# Review of an antibody Fv against a putative pre-16S rRNA nuclease

The starting design is an antibody Fv that sits on a strongly basic patch of a putative pre-16S rRNA nuclease from Pseudomonadota. Nothing here is measured in a laboratory: structures and outcomes alike are computed predictions.

Target sequence: MTQTLLAFDYGTRKIGVAAGQDDTGSAQGVATIPTPSAVAQWDKIDALIDEWQPDTLVIGLALNGAREETTLSRLARQFGKQLHTRFGRDVRYIDETLTSDAADTLIRESQPAGKRITRRRQKARDQIAAELILQTYLHEQSDT

Starting design: VH: QITLKESGPTLVKPTQTLTLTCTFSGFSLTTFDLSVSWIRQPPGKALEWLASIDSNDDEDYNPSLKSRLTVTKDTSKNQVVLTMTNMDPVDTATYYCARGDLYAYDYWGQGTLVTVSS VL: DIQMTQSPSSLSTSVGDRVTITCRASQDVITAVAWYQQKPGKAPKLLIYDATNLQSGVASRFSGSGSGTDFTFTISSLQPEDVATYFCQQDLYVPLTFGQGTKLEIK

The two are predicted to dock like this:
Amino acid sequence: MTQTLLAFDYGTRKIGVAAGQDDTGSAQGVATIPTPSAVAQWDKIDALIDEWQPDTLVIGLALNGAREETTLSRLARQFGKQLHTRFGRDVRYIDETLTSDAADTLIRESQPAGKRITRRRQKARDQIAAELILQTYLHEQSDT
Amino acid sequence: QITLKESGPTLVKPTQTLTLTCTFSGFSLTTFDLSVSWIRQPPGKALEWLASIDSNDDEDYNPSLKSRLTVTKDTSKNQVVLTMTNMDPVDTATYYCARGDLYAYDYWGQGTLVTVSS
Amino acid sequence: DIQMTQSPSSLSTSVGDRVTITCRASQDVITAVAWYQQKPGKAPKLLIYDATNLQSGVASRFSGSGSGTDFTFTISSLQPEDVATYFCQQDLYVPLTFGQGTKLEIK
């Protein structure tokens, strides 16, 4: 009984997406969706749901150091409600420990001032963040 | 089955504006995380990246040439257009369009030689 | 701009030999390096992406390694059809930059 999952790294400018399966524990980035003016592009999300047919949707929550809700985590919860209403799929939340900004820290610390990362690598970073969200969820589900 | 082809003038006079069209088939710029880039190669020299446009309409330009470059797309025609102003003999090169994913340019057009001379 | 410096600039060797080409980035580019083959009058062909991954449809005698600033491209056993110029390319920082190329010939 293999479940297919999509995980979302919600952001107000873009959303990273990863896909995986619970029996293999694998997670792989599959898309970066722009969210201009904090509005998700639902036609692109529809296409991902149609392609992957996920059983479960996982959303990372960017909680603060005291594990309290932030403005971003509340928006992510609103996004989760929209996903549930639109697709009727199981929606789960995971406290994320890594974001696209955090995955980016080493690059920033070693680079000269003023250099800009390519858009392709920015998209790859966002998808890596979604992979980590999915991996964390799958790891917690597989603990016996 | 994925192909790209460059078209446009092969001879341009100094100060003129160059317009090149990349026509592609076998993919669409509505597919996630694909891009089309313009890359040139002066005779006997290294490749130089010029500009990119992706499926999200994001444009990116080589900063040293940005004031001279415009890239646009028409997804209904599977075309990407490069405009480069104020051409100079040093701009003589073979101009390629290439498809990119997140990591590399996996398909290239055959290239078109553009000569800038009076 | 990130300078990609290839070594050697040209190489002449025999069929069956192991070929090694290096590429040094002027700054840390993590694994964001690709390798291309270009034959005279032709467009580049992608061989290796993200430093180590073999592109689909490319012969297994081609390989890449390295991270940070030092990258290596290897042909395990040179074949006659491998006569070409080889380029590295970084794609982490804008502008994307290419090495000057290594011209490979057979003795």
């Amino acid at each position: 009984m293999t479940q297919t999952l999509l995980a979302f790294d919600y952001g107000t400018r873009k959303i990273g997406v990863a896909a995986g399966q619970d029996d293999t524990g694998s997670a792989q980035g599959v898309a970066t969706i722009p969210t201009p003016s904090a509005v998700a592009q639902w036609d692109k999300i529809d296409a991902l749901i149609d392609e992957w047919q996920p059983d479960t949707l996982v959303i990372g929550l960017a909680l603060n150091g005291a594990r309290e809700e932030t403005t971003l985590s509340r928006l992510a919860r609103q996004f989760g409600k929209q996903l549930h209403t639109r697709f009727g799929r199981d929606v789960r939340y995971i406290d994320e420990t890594l974001t696209s900004d955090a995955a980016d820290t080493l690059i920033r610390e070693s680079q000269p001032a003023g250099k800009r990362i390519t858009r392709r690598r920015q998209k790859a970073r966002d998808q890596i963040a979604a992979e980590l969200i999915l991996q964390t969820y799958l790891h917690e589900q597989s603990d016996t | 089955q994925i192909t790209l082809k460059e078209s446009g003038p092969t001879l341009v006079k100094p100060t003129q504006t160059l317009t090149l069209t990349c026509t592609f088939s076998g993919f669409s710029l509505t597919t996630f995380d694909l891009s089309v880039s313009w890359i040139r190669q002066p005779p006997g020299k290294a490749l130089e990246w010029l500009a990119s446009i992706d499926s999200n309409d994001d444009e990116d330009y080589n900063p040293s040439l940005k004031s001279r470059l415009t890239v646009t797309k028409d997804t209904s025609k599977n075309q990407v257009v490069l405009t480069m102003t104020n051409m100079d003999p040093v701009d003589t090169a073979t101009y390629y369009c290439a498809r990119g994913d997140l990591y590399a340019y996996d398909y290239w057009g055959q290239g078109t030689l553009v000569t800038v001379s009076s | 701009d990130i300078q990609m410096t290839q070594s050697p600039s040209s190489l002449s060797t025999s069929v069956g030999d192991r070929v090694t080409i290096t590429c040094r980035a002027s700054q840390d580019v993590i694994t964001a390096v690709a390798w291309y083959q270009q034959k005279p009058g032709k467009a580049p062909k992608l061989l290796i992406y993200d430093a180590t991954n073999l592109q689909s449809g490319v012969a297994s005698r081609f390989s890449g390694s390295g991270s940070g600033t030092d990258f290596t491209f290897t042909i395990s056993s040179l074949q006659p059809e491998d006569v070409a110029t080889y380029f590295c390319q970084q794609d982490l920082y804008v502008p994307l930059t290419f090495g000057q190329g290594t011209k490979l010939e057979i003795k």

Numbering is sequential along each chain. Binder residues are marked heavy or light, and all others are the target's.

Both antibody chains grip the loop and helix running from Lys115 to Gln127. CDR-L3 pairs backbone to backbone with the loop, CDR-H3 lies against the helix, and several aspartates form salt bridges. CDR-H1 and CDR-H2 also reach the strand from Val30 to Pro34 and the helix bearing Lys44 and Leu48. Each variant is made from the best design so far, called the template.

Variant 1. Heavy E59R changes a residue whose backbone hydrogen-bonds to Arg119, and heavy Y105I replaces a ring lying against Arg120. Together they produce weaker predicted binding, so the template stays. The variant cannot be placed reliably. Added positive charge near Arg119 and loss of the ring are both plausible causes.

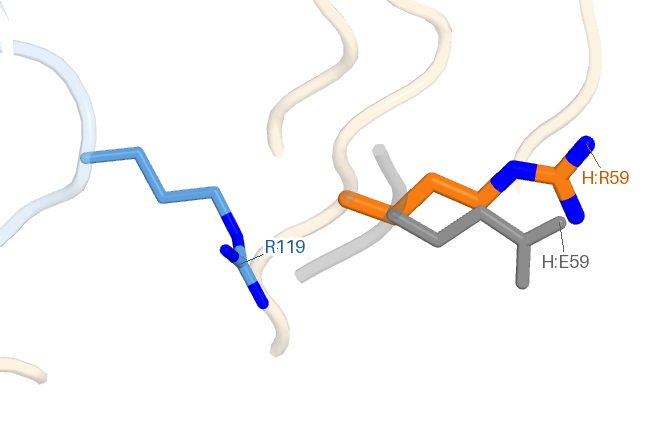
Heavy E59R beside target Arg119, with the old side chain gray, the new one orange and the target blue. Here and below, any dashes link polar atoms that lie close in one sampled model; the discussion ignores those that don't recur across predictions.

Variant 2. Heavy F32D replaces a phenylalanine resting on Ala31, Lys44 and Leu48. The substitution appears to compromise modelled binding and is dropped. Its new contacts are uncertain, but a short, charged aspartate is probably a poor cover for this largely nonpolar surface, even with a lysine nearby.

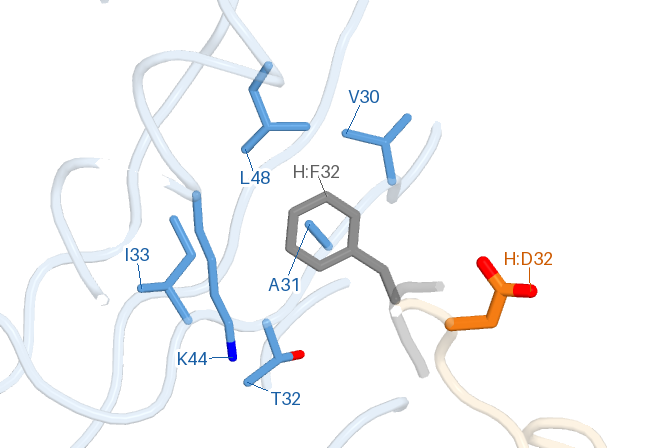
Heavy F32D with target Ala31, Lys44 and Leu48.

Variant 3. Heavy Y103E replaces a tyrosine set against Arg121 and Ala124. This is expected to make the binder inferior to the template, which stands. No dependable pose emerges. The result suggests that an acid near Arg121 cannot make up for a broad ring against the helix.

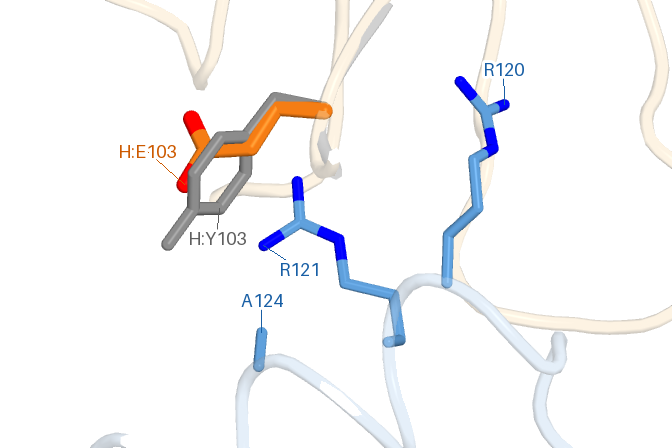
Heavy Y103E, laid onto the template's pose, with target Arg120, Arg121 and Ala124.

Variant 4. Heavy N56D alters an asparagine that touches Pro34 and hydrogen-bonds to Lys44, while light Y93F removes the hydroxyl from a ring on Lys115 and Ile117. With both introduced, the predicted verdict is impairment, and the pair is set aside. The geometry is too uncertain to explain the loss, and neither substitution can be singled out.

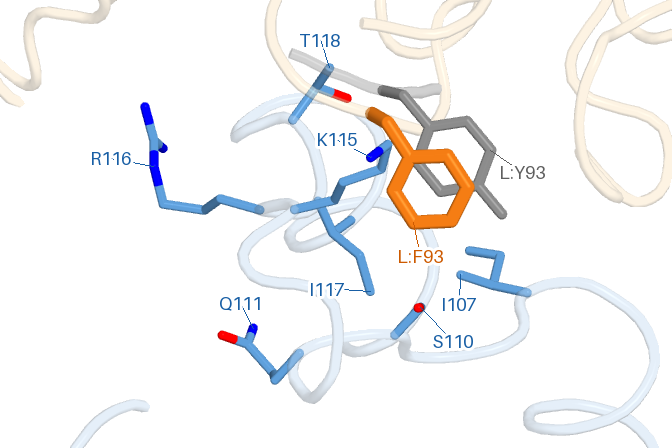
Light Y93F with target Lys115, Ile117 and their neighbours.

Variant 5. Heavy D33N neutralizes an aspartate that hydrogen-bonds to Gln127. Computed binding is far better than the template's, and this variant takes its place. Heavy Asn33 keeps the Gln127 bond and adds one to the backbone of Val30, while heavy Asn56 gains one to the backbone of Thr32. Unlike a carboxylate, an amide can donate a hydrogen bond to a backbone carbonyl, which probably helps seat both loops on the strand.

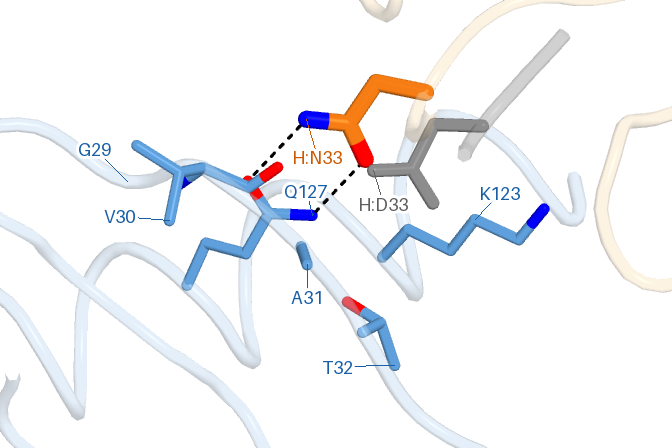
Heavy D33N with target Val30, Thr32 and Gln127.

Variant 6. Heavy D54T replaces a salt-bridge partner of Lys123, heavy D101T changes a residue whose backbone bonds to Arg120, and heavy Y105L replaces the ring on that arginine. Predicted affinity falls sharply, and the template is kept. The pose is unresolved, though shedding two acids and an aromatic ring plausibly weakens the hold on so basic a site.

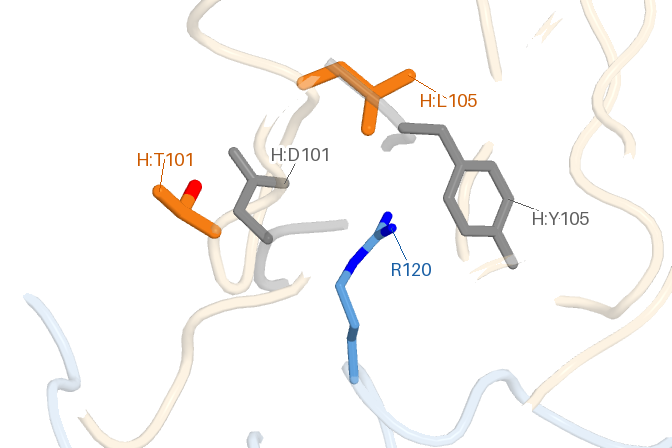
Heavy D101T and Y105L with target Arg120.

Variant 7. Heavy F32W enlarges the ring on Ala31, Lys44 and Leu48, and heavy E59W changes the residue whose backbone bonds to Arg119. The pair produces much weaker predicted binding and is not kept. Heavy Trp59 retains its backbone bond, but heavy Trp32 leaves Lys44 and Leu48 for Val30, Thr32, Lys123 and Gln127. Heavy Asn33 loses both hydrogen bonds, suggesting that the larger ring crowds it out, and heavy Ala104 loses its backbone bond to Arg120.

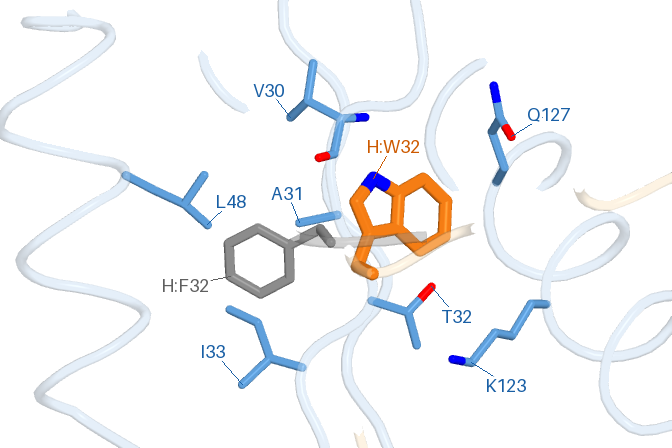
Heavy F32W with target Val30, Ala31, Leu48, Lys123 and Gln127.

Variant 8. Heavy N56D changes the asparagine now touching Pro34 and bonding to the Thr32 backbone, and heavy D58E lengthens an acid resting on Arg119. The substitutions appear to boost modelled binding, giving a new template. Heavy Asp56 trades the Thr32 bond for salt bridges to Lys44 and Lys123, and heavy Glu58 forms one with Arg119. Better charge pairing likely explains the gain. Since heavy N56D also features in variant 4, its own worth is unclear.

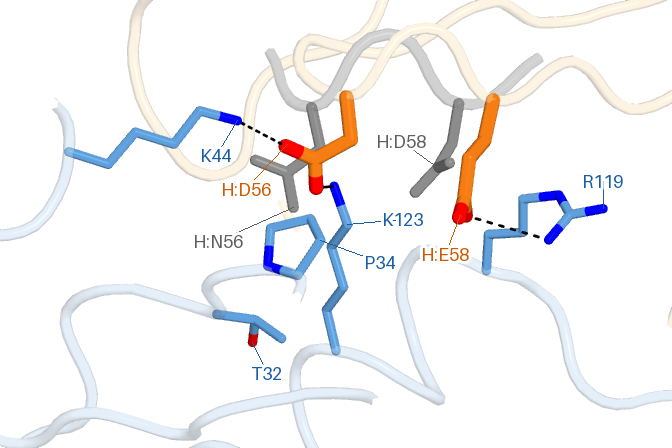
Heavy N56D and D58E with target Pro34, Lys44, Arg119 and Lys123.

Variant 9. Heavy D56E lengthens the acid bridging Lys44 and Lys123, heavy E58D shortens the one paired with Arg119, and light Y93E replaces a ring on Pro112, Lys115 and Ile117. The binder is expected to be far inferior to the template, which remains. The salt bridges from these positions to Lys44 and Arg119 disappear, light Glu93 leaves Ile117, and heavy Asp60 loses Arg116. Placement of the acids seems to matter more than total charge.

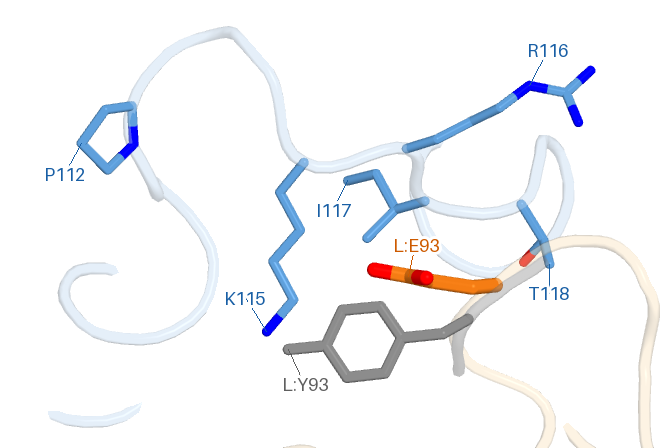
Light Y93E with target Pro112, Lys115, Arg116 and Ile117.

Variant 10. Heavy S55D changes a serine that only grazes Lys44, heavy D56N neutralizes the acid bridging Lys44 and Lys123, and heavy D101T changes a residue bonded through its backbone to Arg120. The computed verdict is improvement, and all three enter the template. Heavy Asp55 pairs with Lys123 and bonds through its backbone to Lys44, heavy Asn56 hydrogen-bonds to the Thr32 backbone and Lys44, and heavy Thr101 keeps the Arg120 bond. Moving the acid by one position may let the loop hold both lysine and strand.

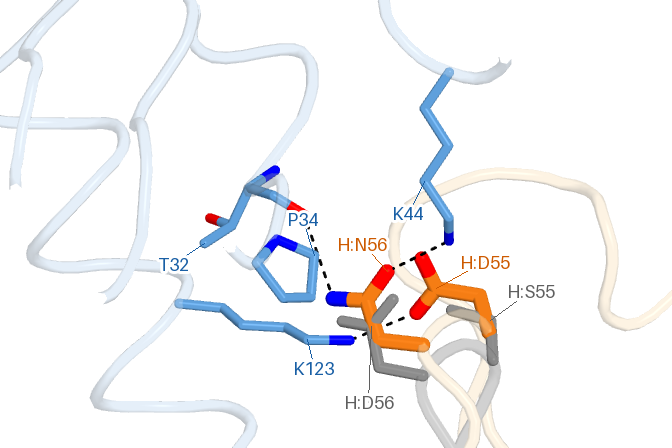
Heavy S55D and D56N with target Thr32, Pro34, Lys44 and Lys123.

Variant 11. Heavy D60Y replaces the acid pairing with Arg116 and Arg119, heavy L102I reshapes a leucine on Arg120, Lys123 and Ala124, and light L92E replaces one on Ile117 and Arg121. Predicted binding is far worse, so the template holds. Light Glu92 gains salt bridges to Arg121 and Arg125 but leaves Ile117. Heavy Tyr60 merely rests on Arg119, heavy Ile102 loses Arg120, and heavy Tyr103 lifts off the helix. The new charge pairs apparently cannot repay these losses.

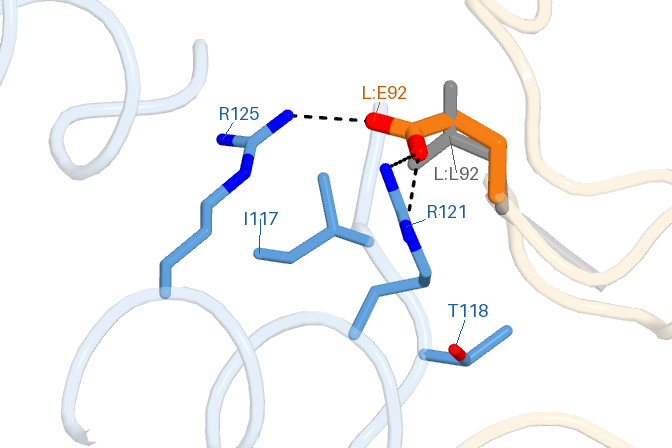
Light L92E with target Ile117, Arg121 and Arg125.

Variant 12. Light V94S replaces a valine that touches Arg116 and Thr118 and pairs backbone to backbone with Arg116. Predicted affinity stays about level, and the template is unchanged. The serine keeps the backbone pairing and swaps packing for another hydrogen bond to Arg116, while heavy Asp60 loses its Arg119 salt bridge. These effects may roughly cancel.

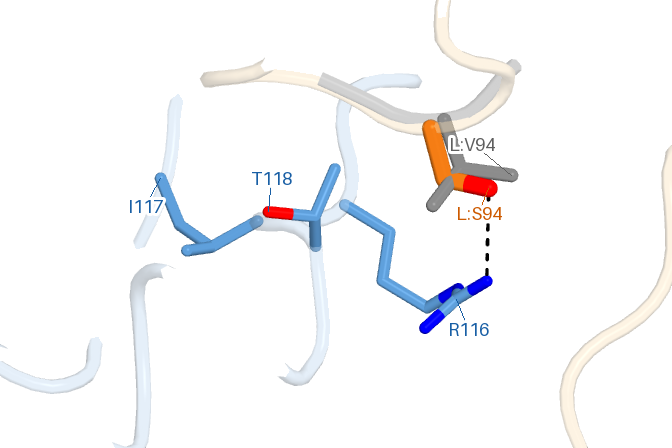
Light V94S with target Arg116, Ile117 and Thr118.

Variant 13. Light Y93W enlarges the ring on Lys115 and Ile117. It leaves modelled binding essentially unaltered, so tyrosine stays. Tryptophan keeps both contacts and also reaches Gln111 and Arg116, which suggests that tyrosine already covers the useful surface.

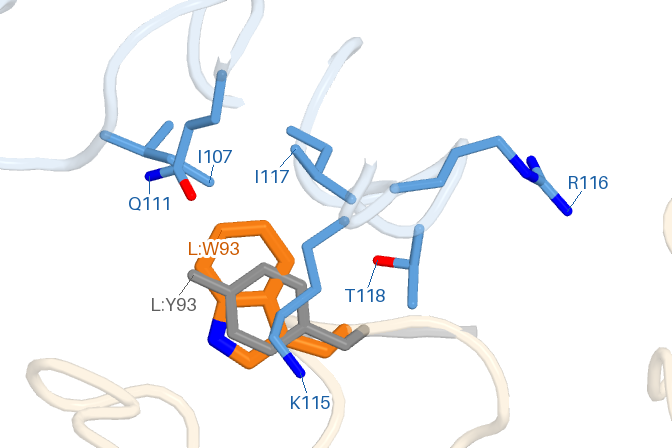
Light Y93W with target Gln111, Lys115, Arg116 and Ile117.

Variant 14. Light L96T replaces a leucine touching Thr118. The substitution appears neutral in the prediction and is not carried forward. Threonine makes no consistent target contact, and some packing on Arg120 and Arg121 is lost, while heavy Tyr105 gains a hydrogen bond to Arg120. The leucine's contact is probably minor or compensated.

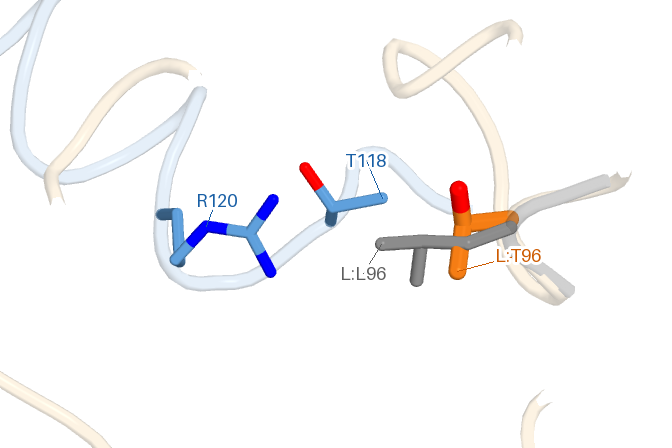
Light L96T with target Thr118 and Arg120.

Variant 15. Heavy N56K replaces the asparagine on Thr32, Pro34 and Lys44, and heavy G100E adds a side chain where glycine just brushes Arg120. Light D91Q neutralizes an acid that pairs with Arg120 and Arg121 and bonds through its backbone to Thr118. Expected affinity falls steeply, and the template stands. No trustworthy pose results. Repulsion near Lys44, crowding in CDR-H3 and lost salt bridges could each contribute.

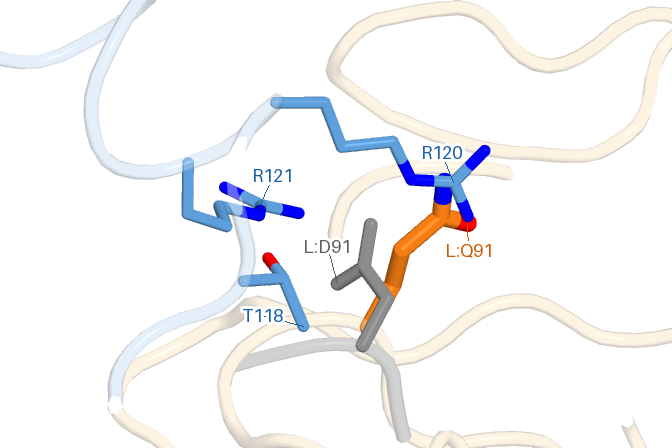
Light D91Q, laid onto the template's pose, with target Thr118, Arg120 and Arg121.

The best design is variant 10, predicted to bind far better than the start. It differs by heavy D33N, S55D, D58E and D101T.

Final design: VH: QITLKESGPTLVKPTQTLTLTCTFSGFSLTTFNLSVSWIRQPPGKALEWLASIDDNDEEDYNPSLKSRLTVTKDTSKNQVVLTMTNMDPVDTATYYCARGTLYAYDYWGQGTLVTVSS VL: DIQMTQSPSSLSTSVGDRVTITCRASQDVITAVAWYQQKPGKAPKLLIYDATNLQSGVASRFSGSGSGTDFTFTISSLQPEDVATYFCQQDLYVPLTFGQGTKLEIK

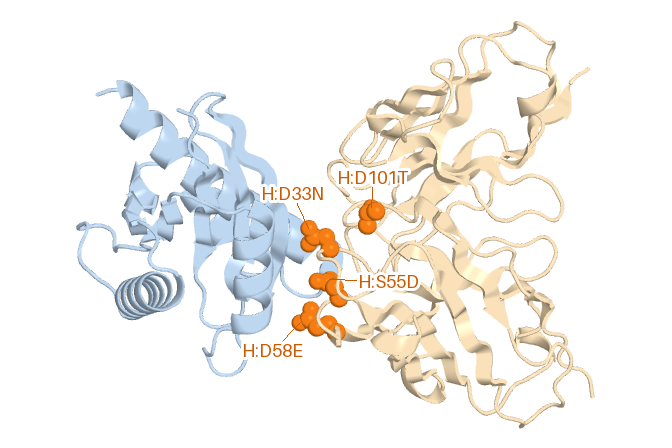
The final complex, with the target pale blue, the binder pale orange and side chains that differ from the start as orange spheres.

The predictions favor a binder that offers amides to the target's strand and well-placed acids to its basic residues. Heavy Asn33 has the clearest support, and heavy Asn56 joins it along the strand. Acids at heavy 54 and 55 meet Lys123, heavy Asp60 meets Arg116 and Arg119, and light Asp50 and Asp91 between them cover Arg120 and Arg121. Glutamate at heavy 58 is favored only as part of a combination.

Packing comes from rings at heavy 32, 103 and 105 and light 93, and from leucines at heavy 102 and light 92. The light chain tolerates tryptophan at 93, serine at 94 and threonine at 96 without predicted gain. The predictions disfavor acids in place of heavy Phe32 or Tyr103. Less certainly, because the substitutions come in groups, they also disfavor extra bulk at heavy 32, positive charge in CDR-H2, and removing the acids at heavy 54, heavy 60 or light 91.